Designing a nanobody against dTDP-4-dehydrorhamnose 3,5-epimerase

The target is a bacterial dTDP-4-dehydrorhamnose 3,5-epimerase.

Target sequence: MDLIETEFPGLLVIEPIVYRDKRGFFLESFNKKAFADKGLPTDFVQDNHAYSSGIGVVRGLHLQLPPHAQAKLVWVTRGAVSDVVVDLRKGSPTYKRSFRIELSAENFRRLFIPKGFAHGYETLTEENEFMYKVDAGYAPGSEAGIRWDDPELAISWKTGNPVLSDKDRELPLLAQFDSPFDF

Starting nanobody, numbered sequentially along the chain: QVQLQESGGGSVQAGGSLKLSCAASGRTFSDYLVGWFRQAPGQDREFVATISVGGYTLYADSVKGRFTISRDNAKNTGYLQMNSLKPEDTAVYYCAASGGLMTLGARLWDYWGQGTQVTVSS

In silico complex, binder last:
Amino acid sequence: MDLIETEFPGLLVIEPIVYRDKRGFFLESFNKKAFADKGLPTDFVQDNHAYSSGIGVVRGLHLQLPPHAQAKLVWVTRGAVSDVVVDLRKGSPTYKRSFRIELSAENFRRLFIPKGFAHGYETLTEENEFMYKVDAGYAPGSEAGIRWDDPELAISWKTGNPVLSDKDRELPLLAQFDSPFDF
Amino acid sequence: QVQLQESGGGSVQAGGSLKLSCAASGRTFSDYLVGWFRQAPGQDREFVATISVGGYTLYADSVKGRFTISRDNAKNTGYLQMNSLKPEDTAVYYCAASGGLMTLGARLWDYWGQGTQVTVSS
């Protein structure tokens, strides 16, 4: 697997080796030894699968707060999304900045997201299957987030009219969020 | 399933302080976000503050620096310490609880108290 460093410390794009033949393809979605050999975390405890129907569905921006913070490995197995993360680690050189990347079933990209990032995505296709691994289990009373249309972040979503949950529409702005994460 | 009861409201002069309490019964309070909302006459119910299970706090801009939310999970009680009170803080204050994502929208919270009146005279 190829690791591509971003300007965001610890945020990595991962491109797996894809083996193709006349039947289709094979790749390792996760290999513990390969991660360990690259110095990456290996202790994922939960795998999640989300299906979304429709273009312009926005989910996020979400994170779990300490003591239930999560690192994530994310990818797409059907369709494509614009994946967005925000660095909320105080003292980071990229603190309060956003990063965007397209993840798709056709490009096979993974994003490794350290603890202290808020995460969301926008669906770019009619059918989407979004996959992710986390290193801490679901803790509902520790879920928080930043509003998708935060003016300081100024994220350039492709849709002009996103489909969001009511709870996502009512998340706090970045200016209200005093992050508990340190770089 | 969670029942909430506020106390500690009353009348105070501008610049004064009050401490509100929110006692929970039924389910364990420790699994829930705790929030405070307020409603002035003729206004919608507005977000004041919330505290997560882990103690992370979020405040409305209008109260930040003056109000402090806290919780005592062993006593199943939430608190709102209100300092440097202003006449515009006059409202019915509601305790709320929710399981899940920390959101500001009042209508998205699951459980509510009956409210306690806070009146701040100039």

Every structure and binding effect described here is a computed prediction rather than a measurement.

1. Problem: Is the Y59V+L108M variant expected to keep, gain or lose binding relative to the starting design? Solution: It is predicted to lose binding. In CDR3, L108 rests against target D166, K167 and E170, whereas methionine reaches only the first two. In CDR2, valine gives up Y59's faint contact with target Q176. Either loss could contribute, and the starting design remains the current lead.

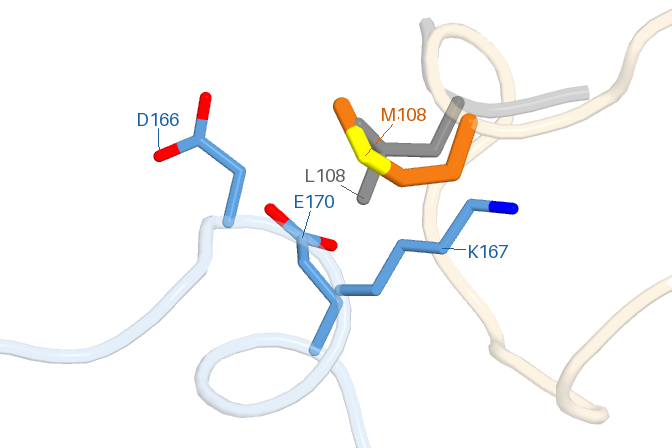
L108M beside target D166, K167 and E170, with the old side chain gray, the new one orange and target residues blue. Here and below, any dashes link polar atoms that lie close in one sampled model; only those that persist from model to model count as bonds in the text.

2. Problem: Is V53T+Y56F worth pursuing for binding? Solution: Yes, it is predicted to bind better. Both mutations lie in CDR2. Threonine keeps valine's packing and backbone hydrogen bond with target G141, and adds hydrogen bonds to S142 and the G141 backbone. Phenylalanine loses tyrosine's contact and hydrogen bond with target D178 but still lies against L65, F177 and P180. A small hydroxyl group plausibly suits the polar loop, and a plain ring the hydrophobic patch. The pair enters the current lead.

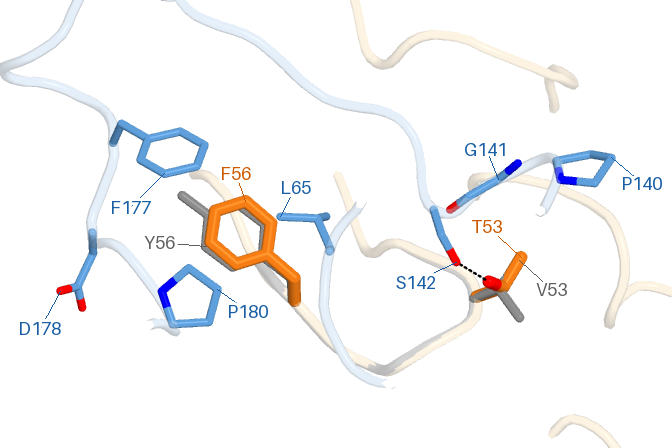
V53T and Y56F with target L65, G141, S142, F177, D178 and P180.

3. Problem: Is binding impaired by M102F+T103Y? Solution: Yes, severely, according to the prediction. In the current lead's CDR3, M102 pairs its backbone with target E143 and touches A144, while T103 grazes K167 and E170. The variant has no reliable binding pose. Two neighboring aromatic rings may be too bulky for a loop running this close to the target.

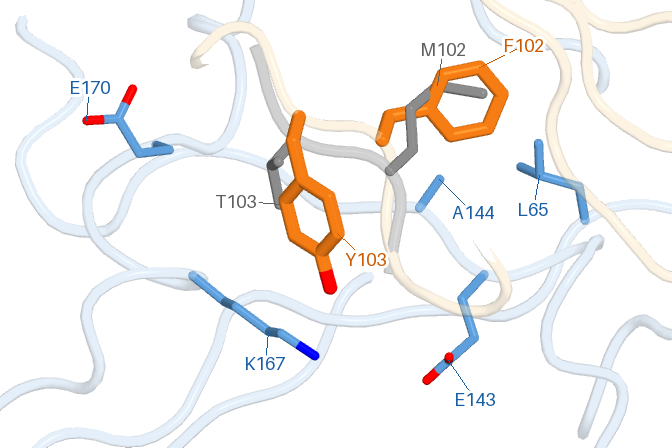
M102F and T103Y near target E143, A144, K167 and E170.

4. Problem: Does G105N+L108F confer improved recognition of the target? Solution: No, predicted recognition worsens sharply. In CDR3, asparagine presses against target E170, which glycine only brushed, and F108 keeps leucine's three partners. Elsewhere, however, binder L104 loses its backbone hydrogen bond with target E170, binder L101 leaves K167, and binder T53 loses one bond to G141. The added bulk may nudge the loop out of position.

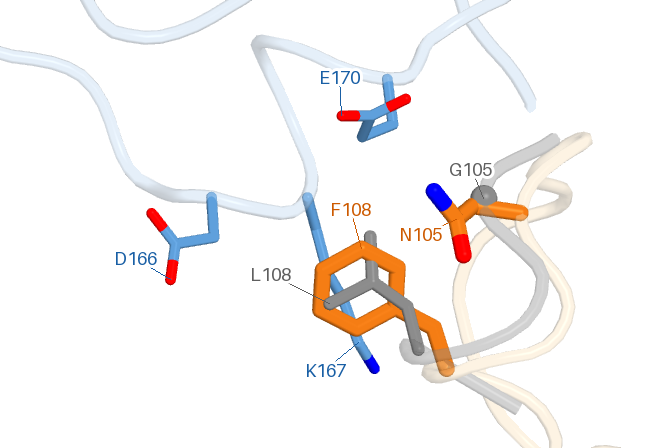
G105N and L108F beside target D166, K167 and E170.

5. Problem: Imagine a variant that differs from the current lead only by L58G+G105Y. How would its affinity compare? Solution: Predicted affinity is much lower. Glycine removes the CDR2 side chain that covers target P172 and Q176, while tyrosine puts a large ring in CDR3 close to target E170. No dependable pose emerges, so lost packing and crowding are only possible explanations.

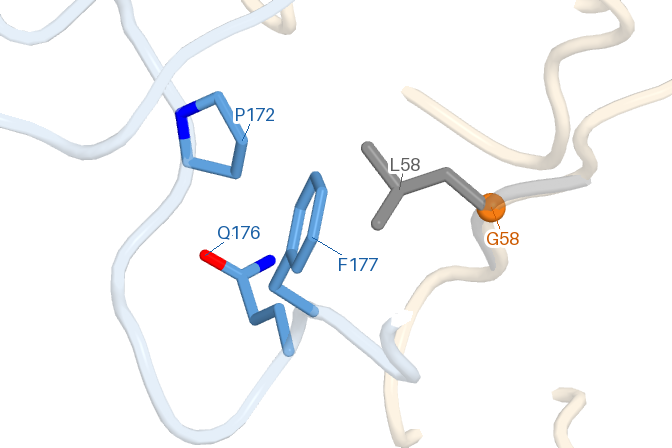
L58G near target P172, Q176 and F177, with the variant laid onto the earlier design's pose.

6. Problem: Should we expect L33Y+G99Q to keep, gain or lose binding? Solution: It is likely to gain binding. In CDR3, G99 hardly reaches target K167, but Q99 packs against P140 and hydrogen-bonds to K167 through its backbone. In CDR1, tyrosine trades leucine's packing on target G141 for light touches on P140, G141 and K167. Binder D31 also gains target P140, binder L58 shifts from Q176 to F177, and binder T53 gives up one bond to G141. Better coverage of P140 may explain the gain, and both mutations join the current lead.

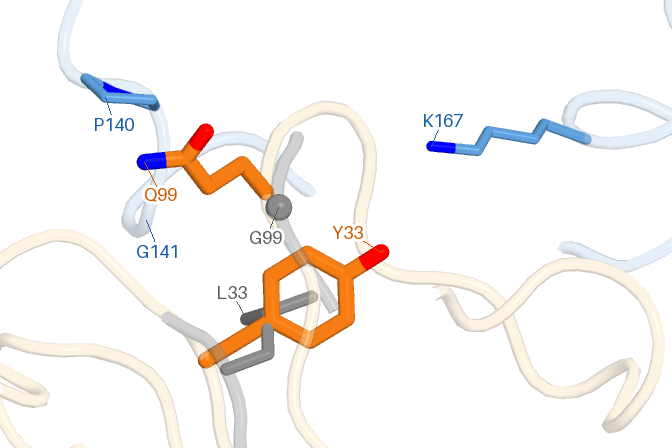
L33Y and G99Q around target P140, G141 and K167.

7. Problem: Is the F56Y+S98I variant worth pursuing? Solution: Not for binding, which is predicted to stay about the same. Tyrosine keeps the hydrophobic contacts and restores the hydrogen bond to the target D178 backbone. In CDR3, isoleucine just reaches target K167, where serine had no stable contact. Binder Y33 gains contacts with target S142 and E143, while binder L58 loses F177. The extra hydrogen bonds bring no evident net benefit, and the current lead stays.

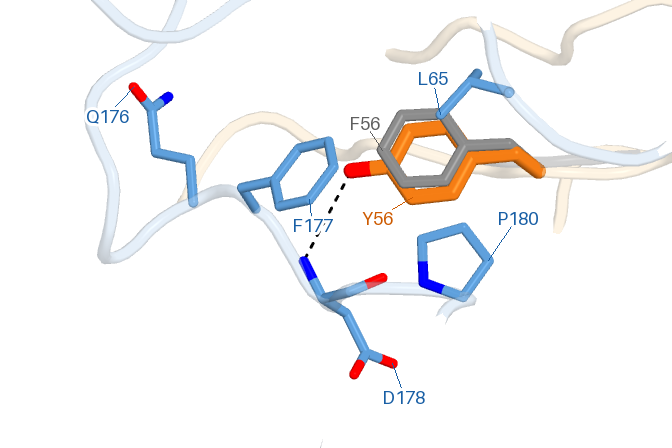
F56Y with target L65, F177, D178 and P180.

8. Problem: Does G100P+R107F impair binding? Solution: Yes, the predicted impairment is large. In the current lead's CDR3, G100 forms a backbone hydrogen bond with target P140, and R107 forms a salt bridge with target D166. Proline restricts the backbone and has no amide hydrogen to donate, while phenylalanine has no charge. Either could explain why the variant finds no convincing pose.

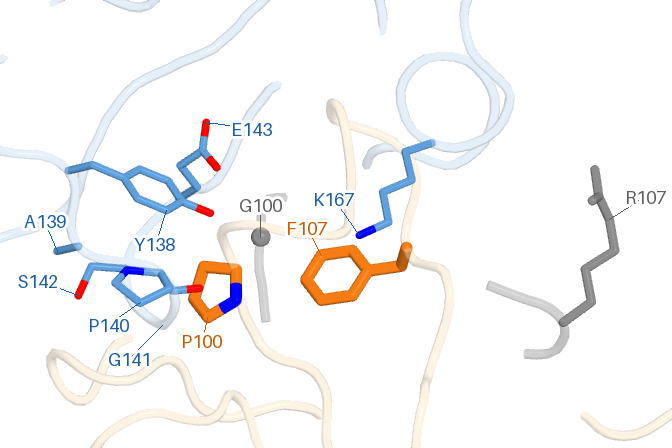
G100P and R107F with target P140, G141 and K167, the variant laid onto the earlier design's pose.

9. Problem: Does L58I+L104K improve recognition of the target? Solution: No, modelled recognition is far worse. In CDR3, lysine keeps the backbone bond to target E170 and the contact with P172, and adds a hydrogen bond to Q176, but it loses L171. In CDR2, isoleucine only skims target P172 and Q176, where leucine sat against P172 and F177. A new polar bond apparently cannot make up for thinner hydrophobic packing.

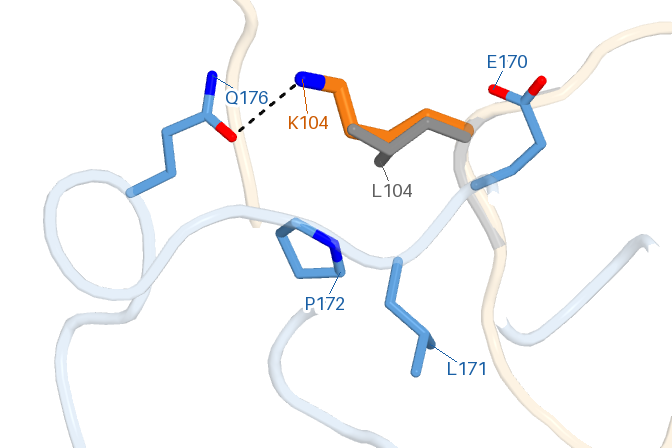
L104K beside target E170, L171, P172 and Q176.

10. Problem: Suppose the current lead carries Y33L+F56Y. How would its affinity compare? Solution: Affinity is expected to be lower. Both reversions recover their original contacts, L33 with target G141 and Y56 with D178, and binder T53 regains a bond to G141. However, binder D31 and Q99 both lose target P140, and binder L58 moves from F177 back to Q176. Since F56Y is also in the neutral seventh variant, Y33 may matter by positioning its neighbors, though neither comparison isolates it.

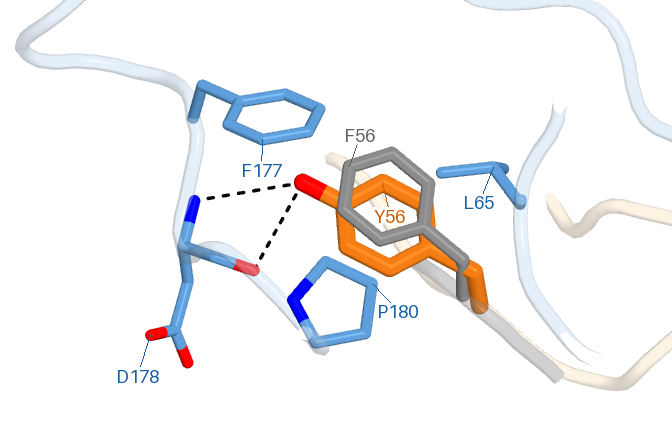
F56Y alongside target L65, F177, D178 and P180.

11. Problem: Is Y33D+G105E likely to keep, gain or lose binding? Solution: It is predicted to lose a great deal. The nanobody adopts a different pose, in which D33 has none of tyrosine's light contacts. Binder E105 forms a salt bridge with target R109 but sits against the like-charged target E102. In the original pose, a glutamate here would lie near target E170, so repulsion may encourage the move.

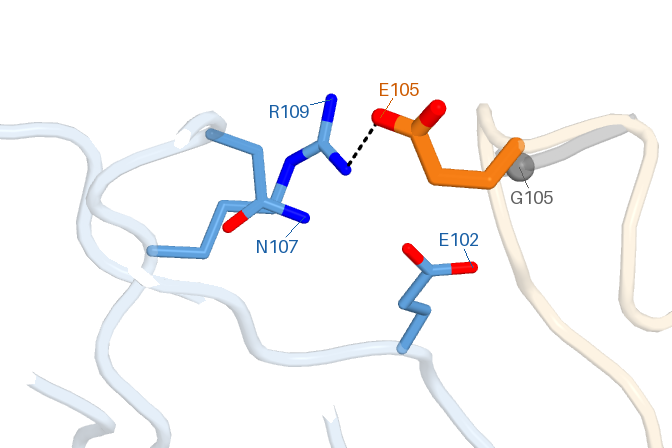
G105E near target E102, N107 and R109, with the old binder laid onto the new pose.

12. Problem: Is L101H+G105N worth pursuing for binding? Solution: No, it is predicted to bind far worse. In the current lead's CDR3, L101 nestles among target H62, E143, A144, K167 and L171, and the flat, more polar histidine may fit that pocket poorly. The variant has no trustworthy pose, and because it also replaces G105, the cause is uncertain.

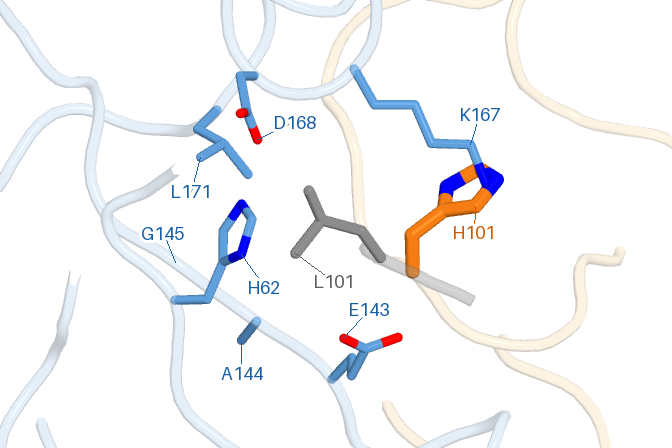
L101H among target H62, E143, A144, K167 and L171, with the variant laid onto the earlier design's pose.

13. Problem: Is binding impaired by S52K+G105D? Solution: Yes, heavily, in the model. The small CDR2 residue S52 lightly touches target L65 and G141, where a long, charged lysine may lack room. Aspartate at binder position 105 would bring negative charge toward target E170. Without a credible pose, both explanations remain guesses.

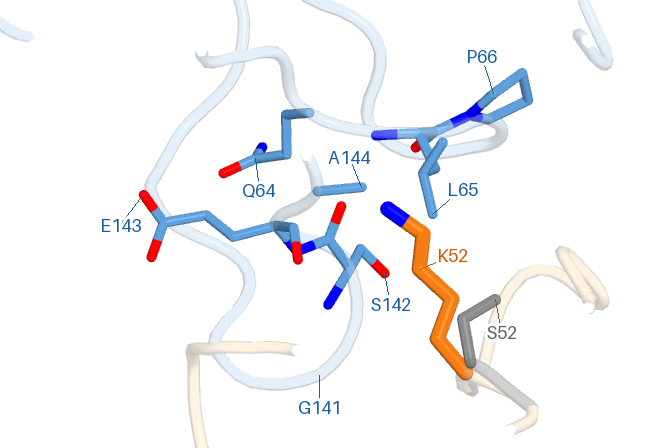
S52K near target L65, G141 and S142, with the variant laid onto the earlier design's pose.

14. Problem: Does L101H+R107D confer better recognition? Solution: No, predicted recognition drops steeply. Histidine keeps target H62 and E143 and hydrogen-bonds to the latter, but loses A144, K167 and L171. Aspartate abandons arginine's salt bridge with target D166 and finds no steady partner. Binder L58 also loses target F177. New bonds from binder Y33 to target E143 and binder T53 to G141 apparently cannot offset a less filled pocket and a missing charge pair.

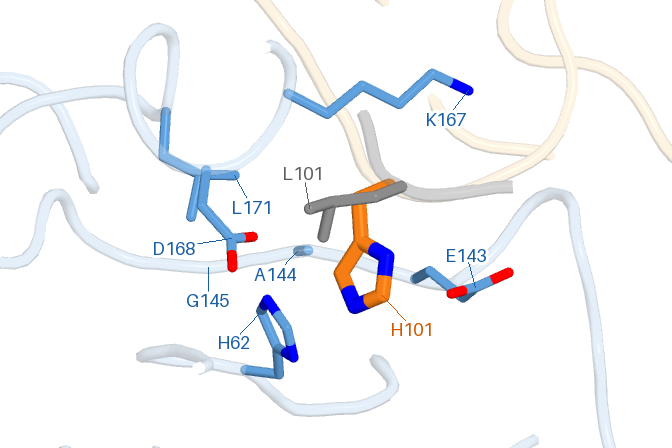
L101H with target H62, E143, A144, K167 and L171.

15. Problem: Imagine changing only Y33E+T53R in the current lead. How would affinity compare? Solution: Computed affinity is much lower. T53 fits closely against target G141 and S142, where arginine is probably too long, and glutamate swaps the ring at binder position 33 for a negative charge. No reliable pose is found, so their effects cannot be separated.

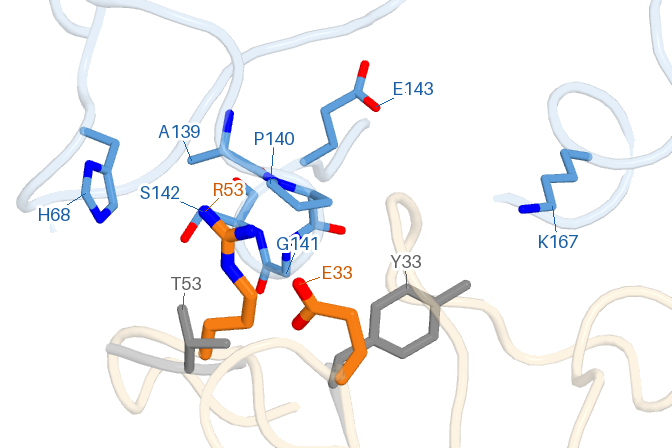
Y33E and T53R near target P140, G141, S142 and K167, with the variant laid onto the earlier design's pose.

The best design is the sixth variant, carrying L33Y+V53T+Y56F+G99Q. It is predicted to bind far better than the starting nanobody, with a confidently modelled interface.

Final sequence: QVQLQESGGGSVQAGGSLKLSCAASGRTFSDYYVGWFRQAPGQDREFVATISTGGFTLYADSVKGRFTISRDNAKNTGYLQMNSLKPEDTAVYYCAASQGLMTLGARLWDYWGQGTQVTVSS

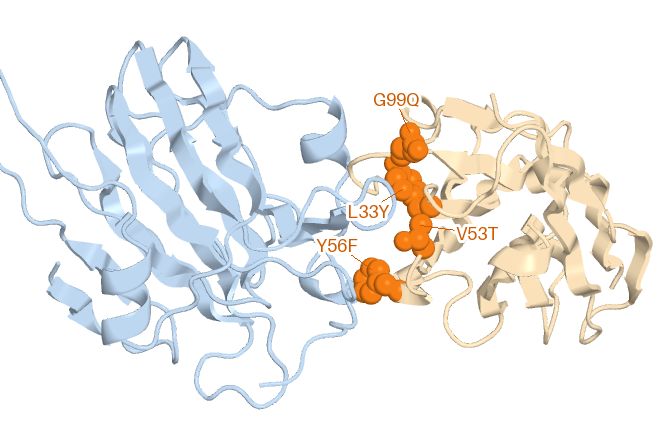
The final complex, with the target pale blue, the binder pale orange and side chains that differ from the start as orange spheres.

What does this target want from a binder? The predictions favor a CDR3 that lays backbone hydrogen bonds from G100, M102 and L104 onto target P140, E143 and E170. Around these, they favor leucine at binder 101 for the pocket by target H62 and L171, leucine at 104 for L171 and P172, and leucine at 108 against D166, K167 and E170. A positive residue at binder 107 complements target D166.

In CDR2, the predictions favor a small hydrogen-bonding threonine at 53 for target G141 and S142, an aromatic ring at 56 for L65, F177 and P180, and leucine at 58 for P172 and F177. Binder Y33 and Q99 together accompany better coverage of target P140.

The predictions disfavor replacing G105, adding rings at binder 102 and 103, placing long charged residues at 52 or 53 or acidic ones at 33, and trading hydrophobic packing for a lone hydrogen bond. Because every variant changes two residues, these preferences are inferences from pairs.